The target was an ANTAR domain-containing protein from Streptomyces.

Target sequence: MSESEPERILHLQEEVDQLKEAIASHAVVDQAIGMVVALGRVSPDEGWAVLKEVSQHTNIKLRNVADLILVWGRSGDMPPEIRAELADALERYGPTQIPGAPPAG

Starting nanobody (VHH) sequence: QVQLQESGGGLEQAGDSLRLSCAASGLTSSLYYMGWFRQAPGKEREFVAYIFWFSGSTYYTNSVKGRFTISRDNAKNTVYLQMNSLKPEDTAVYYCARVSLNDDPLTEEGYDYWGQGTQVTVSS

Structure prediction before any mutation:
Amino acid sequence: MSESEPERILHLQEEVDQLKEAIASHAVVDQAIGMVVALGRVSPDEGWAVLKEVSQHTNIKLRNVADLILVWGRSGDMPPEIRAELADALERYGPTQIPGAPPAG
Amino acid sequence: QVQLQESGGGLEQAGDSLRLSCAASGLTSSLYYMGWFRQAPGKEREFVAYIFWFSGSTYYTNSVKGRFTISRDNAKNTVYLQMNSLKPEDTAVYYCARVSLNDDPLTEEGYDYWGQGTQVTVSS
Repeated sequence: MSESEPERILHLQEEVDQLKEAIASHAVVDQAIGMVVALGRVSPDEGWAVLKEVSQHTNIKLRNVADLILVWGRSGDMPPEIRAELADALERYGPTQIPGAPPAG
Repeated sequence: QVQLQESGGGLEQAGDSLRLSCAASGLTSSLYYMGWFRQAPGKEREFVAYIFWFSGSTYYTNSVKGRFTISRDNAKNTVYLQMNSLKPEDTAVYYCARVSLNDDPLTEEGYDYWGQGTQVTVSS
């Protein structure tokens, strides 16, 4: 006996809800990259690398690092150990990519 | 050691409200999420809501958004789940749990401490 039409609709609605949640989660990381690009004056690829480095050095999952950065953007609050790692990563990746700055070479 | 104790479950009518509490002890920092999960009979345990203890930021599964509110009381080390507009589909054992920032608060596999659960039953 195959699944009825109403049961198929419910399963598809659950799948759509799960996909929407996944898209929202990826958006958090993208928004955090944007914050790092603006504050660190780095490229988006470098912003990604900064988040990844902070995640690796703190053993905090990338998505949770992104969430911390978004909280910081709203409130100015960030745990000091995370702020230190962010500052260290930004020293290594930027700000030499700022438009209008003298070229390194 | 971390210990979590849920309370506040009971039998309610559809449309009613109920508030669950989760008293936590043994927590040494604010860098964790507290979550609520629920398990209906014969189903897998599912995520309901979490709160980031450091900031108070919250997240909800779609089926409870607008009806349930997770909150915290720092002085009492207690997390609450305010459940409004209850539906029979909300019938489940509700679990309080904690996850550190090295894991995903949306999945149960990362949660390292769990309470014993409290039963919520909603009749139509």

Nothing was measured in the lab: every structure was predicted, and each effect was judged from the computed interface.

## Step 1: F52Y

The binder's F52, in CDR2, rested against target L68, and F52Y added a hydroxyl to its ring. The modelled interface deteriorated, so the starting design remained the baseline. The variant could not be placed reliably on the target, but a polar hydroxyl may be costly to bury beside a leucine.

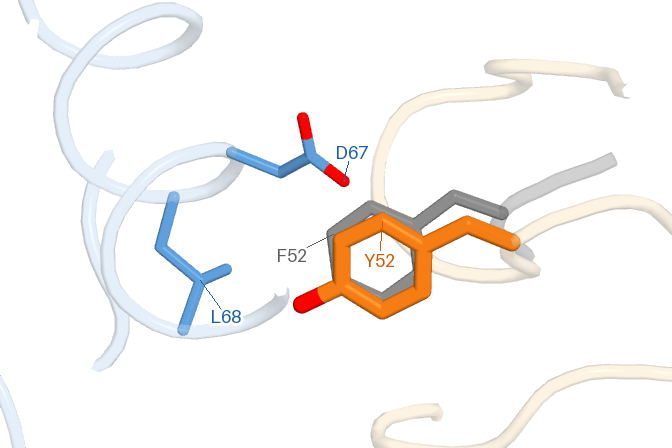
F52Y beside target D67 and L68, with the old side chain in gray, the new one in orange and target residues in blue. Dashes in these pictures mark polar contacts in a single prediction; the discussion ignores those that don't recur across predictions.

## Step 2: Y33I/D103G

In the binder's CDR1, Y33 hydrogen-bonded to target N64 and D67, while D103 in CDR3 made a backbone hydrogen bond to the same N64. Y33I/D103G was predicted to diminish binding and was dropped. No dependable complex emerged. Isoleucine cannot replace tyrosine's hydrogen bonds, and glycine may loosen the loop, so either could have been responsible.

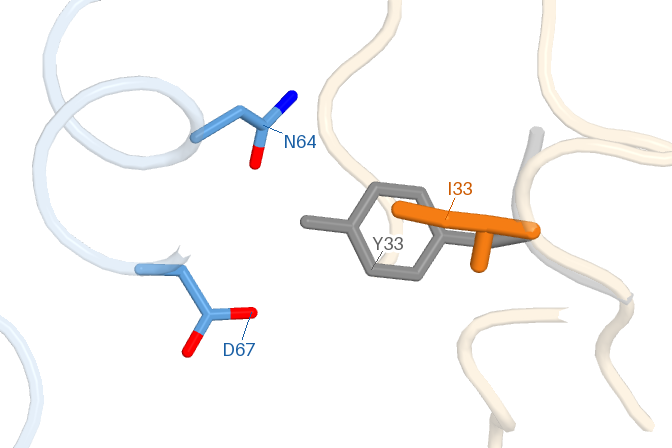
Y33I near target N64 and D67, with the variant superimposed on the earlier design's pose.

## Step 3: Y50S/L101I

Y50S/L101I altered the binder's Y50, a CDR2 residue hydrogen-bonded to target R63, and its L101 in CDR3. That leucine lay against target I60 and made backbone hydrogen bonds with K61 and N64. The modelled interface deteriorated, leaving the baseline unchanged. The binding geometry was uncertain, but serine may be too short to reach the arginine, and isoleucine's branch near the main chain could disturb the backbone pairing.

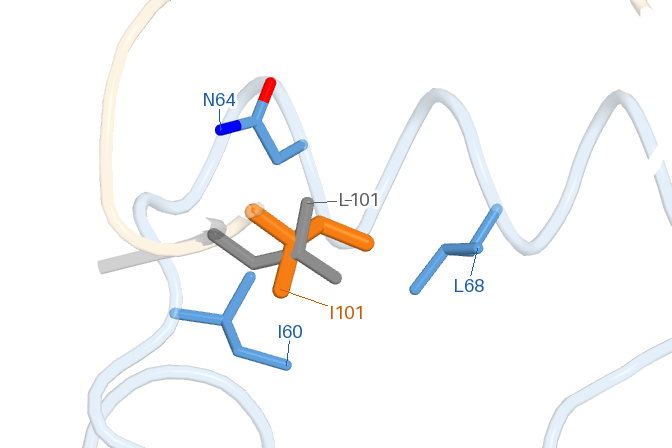
L101I with target I60, N64 and L68.

## Step 4: F52S/Y59F

Within the binder's CDR2, F52S/Y59F removed the ring that met target L68 and took the hydroxyl from Y59, which only grazed target E21. The pair was predicted to diminish binding and was set aside. There was no trustworthy arrangement to inspect. Losing the hydrophobic contact at position 52 seems the likelier cause, although the mutations were not separated.

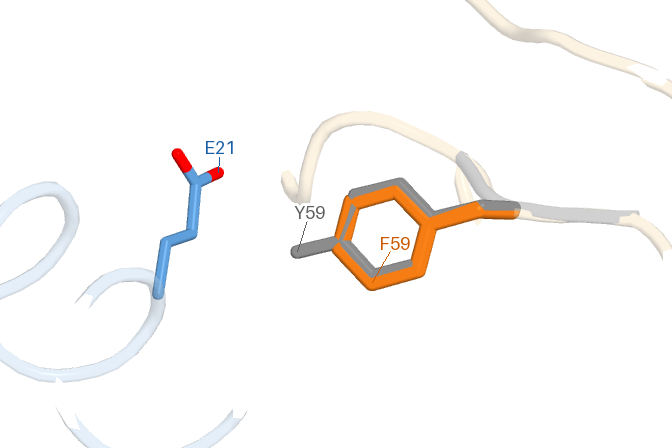
Y59F near target E21, with the variant overlaid on the earlier design's pose.

## Step 5: D103N

D103N swapped an acid for an amide of similar size in the binder's CDR3, where D103 made a backbone hydrogen bond to target N64. The modelled interface improved, and this variant became the baseline. N103 kept the same bond, so the contacts do not explain the gain. Perhaps removing a negative charge next to the binder's own D104 helped the loop settle.

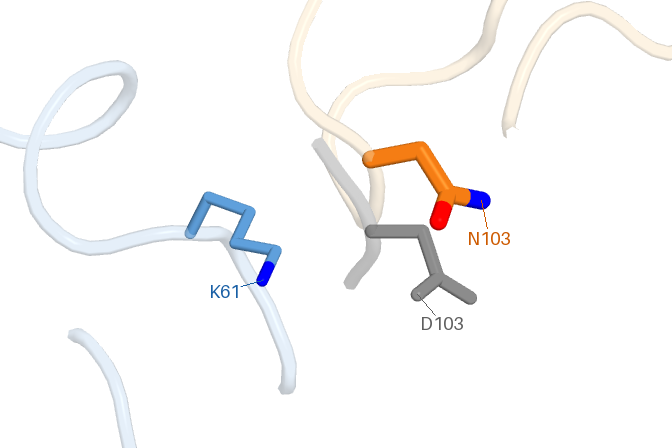
D103N alongside target K61.

## Step 6: F54I

In the new baseline, the binder's F54 in CDR2 nestled among target L68, D77, M78 and P79. F54I exchanged its ring for a smaller, branched side chain. The modelled interface deteriorated sharply, and phenylalanine stayed. The variant's position was poorly defined, but isoleucine probably cannot span this patch of helix and loop as a broad, flat ring can.

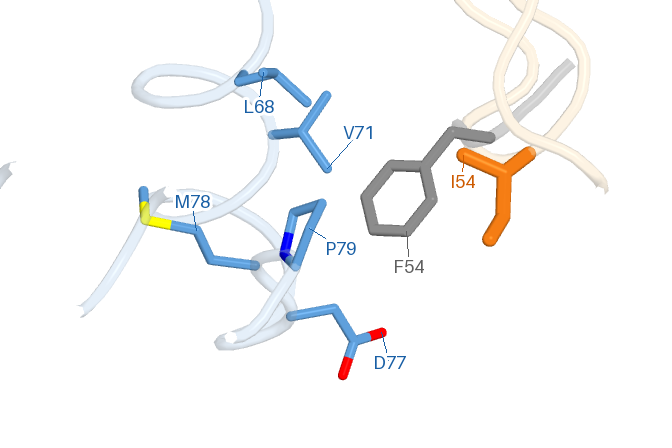
F54I among target L68, V71, D77, M78 and P79, with the variant placed on the earlier design's pose.

## Step 7: F54W/D104N

F54W/D104N enlarged the binder's ring at that same patch and neutralized its D104, a CDR3 residue at the fringe of target K61 and R63. Together they were predicted to diminish binding, and neither was kept. The prediction gave no reliable contacts. Tryptophan may have been too bulky, or the acid may have been useful near those basic residues.

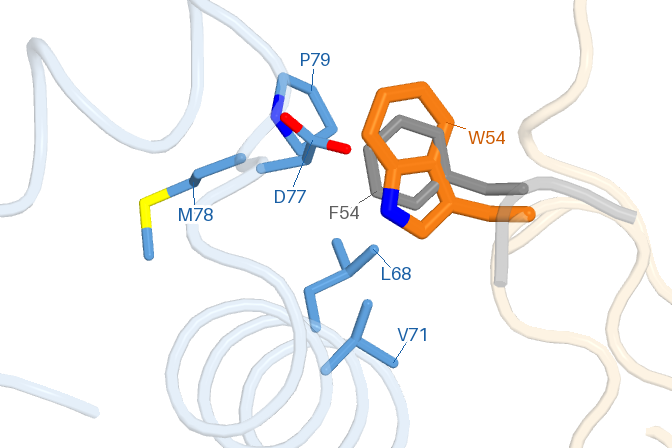
F54W with target L68, V71, D77, M78 and P79.

## Step 8: N103D/L106R

In the binder's CDR3, N103 had a backbone hydrogen bond to target N64, and L106 leaned on target E21. With N103D/L106R, the modelled interface deteriorated greatly, and the baseline stood. Arginine might have been expected to pair with glutamate, but no credible complex supported that. Undoing step 5 presumably accounted for part of the loss, and its size suggests that replacing the leucine hurt too.

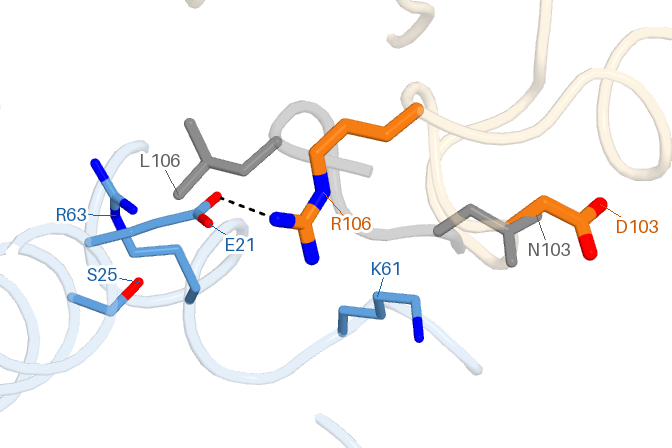
N103D/L106R with target E21, S25, K61 and R63.

## Step 9: Y33R/N103M

Y33R/N103M replaced the binder tyrosine that hydrogen-bonded to target N64 and D67, along with the asparagine linked to N64 by a backbone bond. This combination was predicted to diminish binding severely and was discarded. Its placement was unresolved. A flexible arginine, though complementary in charge to target D67, may not reproduce the ring's fit against N64, and methionine's share is unknown.

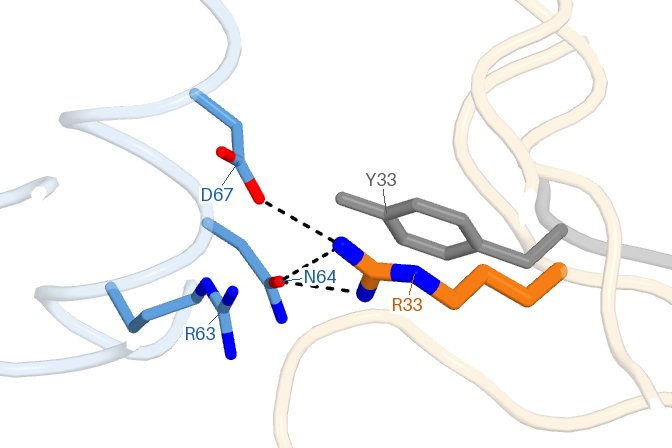
Y33R beside target R63, N64 and D67.

## Step 10: Y33R/P105L

Y33R/P105L again changed the binder's partner for target N64 and D67, this time with a CDR3 proline that brushed target R63 and N64. The modelled interface deteriorated steeply, so the baseline was retained. Once more the binder had no well-defined orientation. Large losses in both variants carrying Y33R cast suspicion on it, but it was never tried alone, and removing proline could also have reshaped the loop.

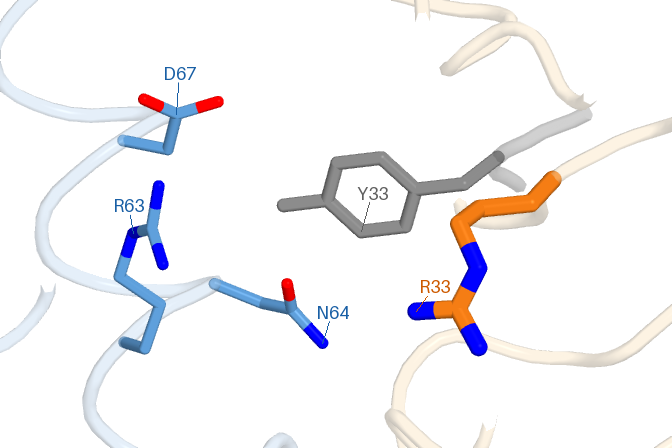
Y33R and the target residues R63, N64 and D67.

## Step 11: Y50F

Y50F removed the hydroxyl from the binder's Y50, which in this baseline made only marginal contact with target R63. The modelled interface was essentially unchanged, and tyrosine was kept. F50 skimmed the arginine in the same way, while the binder's Y33 gained a hydrogen bond to it. The hydroxyl at position 50 apparently contributed little in this setting.

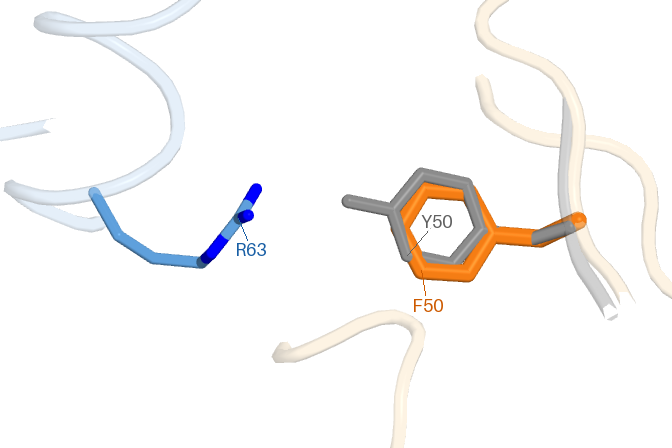
Y50F next to target R63.

## Step 12: S57D/N103I

The binder's S57, in CDR2, hydrogen-bonded to target R74, and its N103 held the backbone bond to target N64. S57D/N103I was predicted to diminish binding and went no further. The contacts were too uncertain to read. Aspartate could attract target R74 but be repelled by nearby D67, while isoleucine might not suit the backbone shape at position 103.

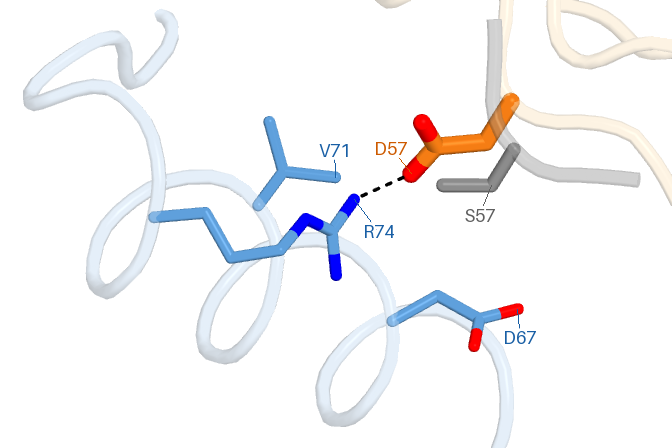
S57D with target D67, V71 and R74.

## Step 13: F52W/D104Y

F52W/D104Y put larger aromatics at the binder's F52, then seated against target L68 and V71, and at D104, which lightly contacted target K61 and R63. The modelled interface deteriorated badly, and both mutations were rejected. No convincing bound arrangement was found. Every replacement of F52 had now accompanied a loss, suggesting a close fit for phenylalanine, though only F52Y was tested alone.

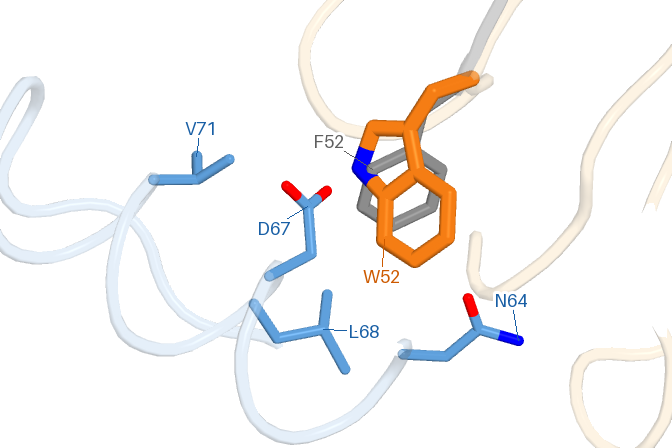
F52W amid target N64, D67, L68 and V71.

## Step 14: P105S

P105S changed only the binder's CDR3 proline, which had glancing contacts with target R63 and N64. It was predicted to diminish binding greatly, so proline remained. The variant could not be positioned with confidence, and such light contacts do not explain so large a loss. Proline restricts the backbone and may have held CDR3 in shape, which would also mean that P105L could have contributed in step 10.

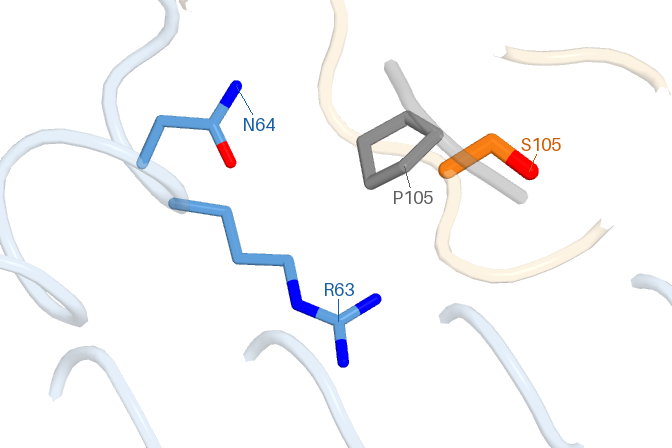
P105S near target R63 and N64.

## Step 15: F54Y/S55G

F54Y/S55G added a hydroxyl to the binder ring lying against target L68, D77, M78 and P79, and removed the neighboring serine side chain, which touched target V71. The modelled interface improved greatly, and both mutations entered the baseline.

Y54 kept the ring's contacts, also reached target V71, and hydrogen-bonded to the backbone of target M78. G55 made a backbone hydrogen bond to target R74, while the binder's S57 switched its hydrogen bond from that arginine to target D67. Tyrosine plausibly added a polar anchor while preserving the ring's fit, and glycine may have let CDR2 turn closer to the helix. Neither can be credited alone.

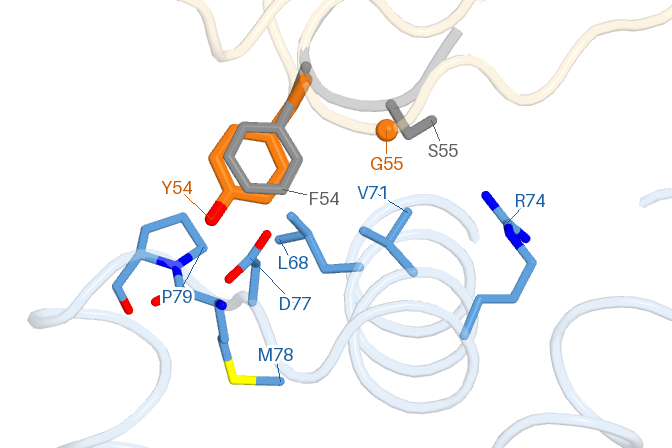
F54Y/S55G with target L68, V71, R74, D77, M78 and P79.

## Step 16: S57N/Y59L

The binder's S57 now hydrogen-bonded to target D67, and its Y59 rested on target A24. S57N/Y59L was predicted to boost binding and was carried forward.

N57 lay against target D67 and hydrogen-bonded to its side chain and backbone, as well as to target R74. L59 only skirted target A24, V28 and R63. Elsewhere, the binder's Y50 settled against target R63 and gained a hydrogen bond to D67, while its L101 lost packing against target N64 and L68. An amide both donates and accepts hydrogen bonds, so it may suit a site between an acid and an arginine better than serine or aspartate. Still, Y59L may have shared in the gain.

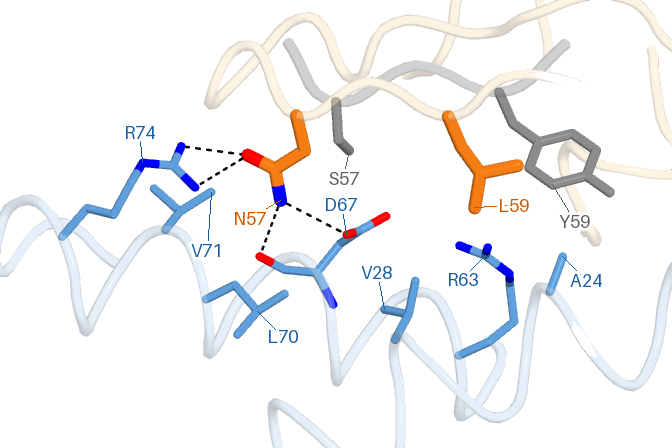
S57N/Y59L with target A24, V28, R63, D67 and R74.

## Step 17: L101Y/D104L

In this baseline, the binder's L101 still met target I60 and made backbone hydrogen bonds with K61 and N64, and its D104 formed a salt bridge with target R63. After L101Y/D104L, the modelled interface deteriorated sharply, and the pair was not adopted. The complex was too uncertain to interpret. Leucine cannot form the salt bridge, and tyrosine may have crowded the backbone pairing, so either or both could have mattered.

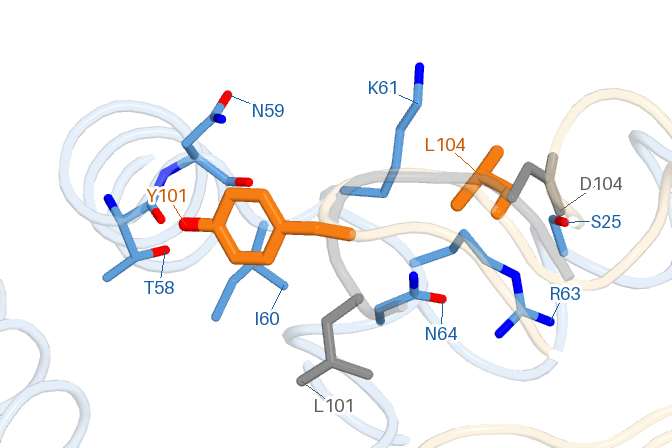
L101Y/D104L near target I60, K61, R63 and N64, with the variant superimposed on the earlier design's pose.

## The final design

The best design came from step 16 and carried F54Y/S55G/S57N/Y59L/D103N. Its modelled interface was greatly improved over the start, although confidence in that interface was only moderate.

Final sequence: QVQLQESGGGLEQAGDSLRLSCAASGLTSSLYYMGWFRQAPGKEREFVAYIFWYGGNTLYTNSVKGRFTISRDNAKNTVYLQMNSLKPEDTAVYYCARVSLNNDPLTEEGYDYWGQGTQVTVSS

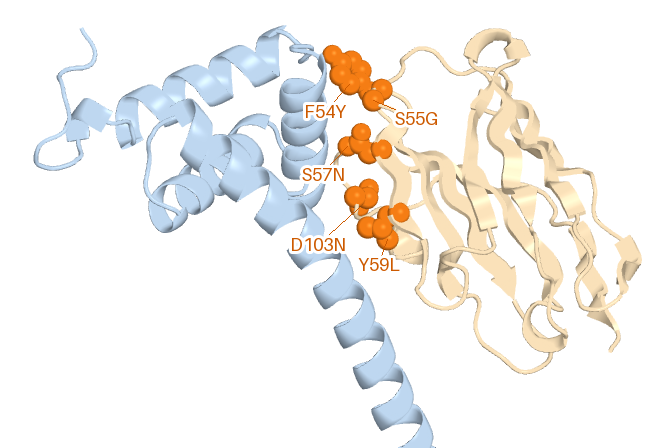
The whole final complex, with the target in pale blue, the binder in pale orange and the side chains that differ from the start as orange spheres.

## What the predictions favor

The predictions favor a binder whose CDR2 aromatics cover target L68 and V71 and the D77 to P79 loop. That means phenylalanine at binder position 52 and tyrosine at 54, with L31 from CDR1 also against target P79. Beside them, they favor glycine at 55 and asparagine at 57, which engage target R74 and, for the asparagine, D67. These gains came in pairs, Y54 with G55 and N57 with L59, and are best carried over that way.

Around target R63, N64 and D67, the favored binder offers hydrogen bonds from Y33 and Y50, although the latter's hydroxyl was dispensable in an earlier baseline. Its CDR3 keeps L101 against target I60 with backbone pairing to K61, a neutral amide at 103, an acid at 104 facing target R63, proline at 105, and leucine at 106 against target E21.

The clearest things to avoid in the binder, each isolated by a single mutation, are tyrosine at 52, isoleucine at 54, aspartate at 103 and serine at 105. Paired mutations argue more tentatively against tryptophan at 52 or 54 and against replacing Y33, L101 or D104. Placing a new charge near an opposite charge on the target, as at binder positions 33, 57 and 106, never came with better predicted binding. The favored designs instead kept the central aromatic packing and added hydrogen bonds through neutral groups.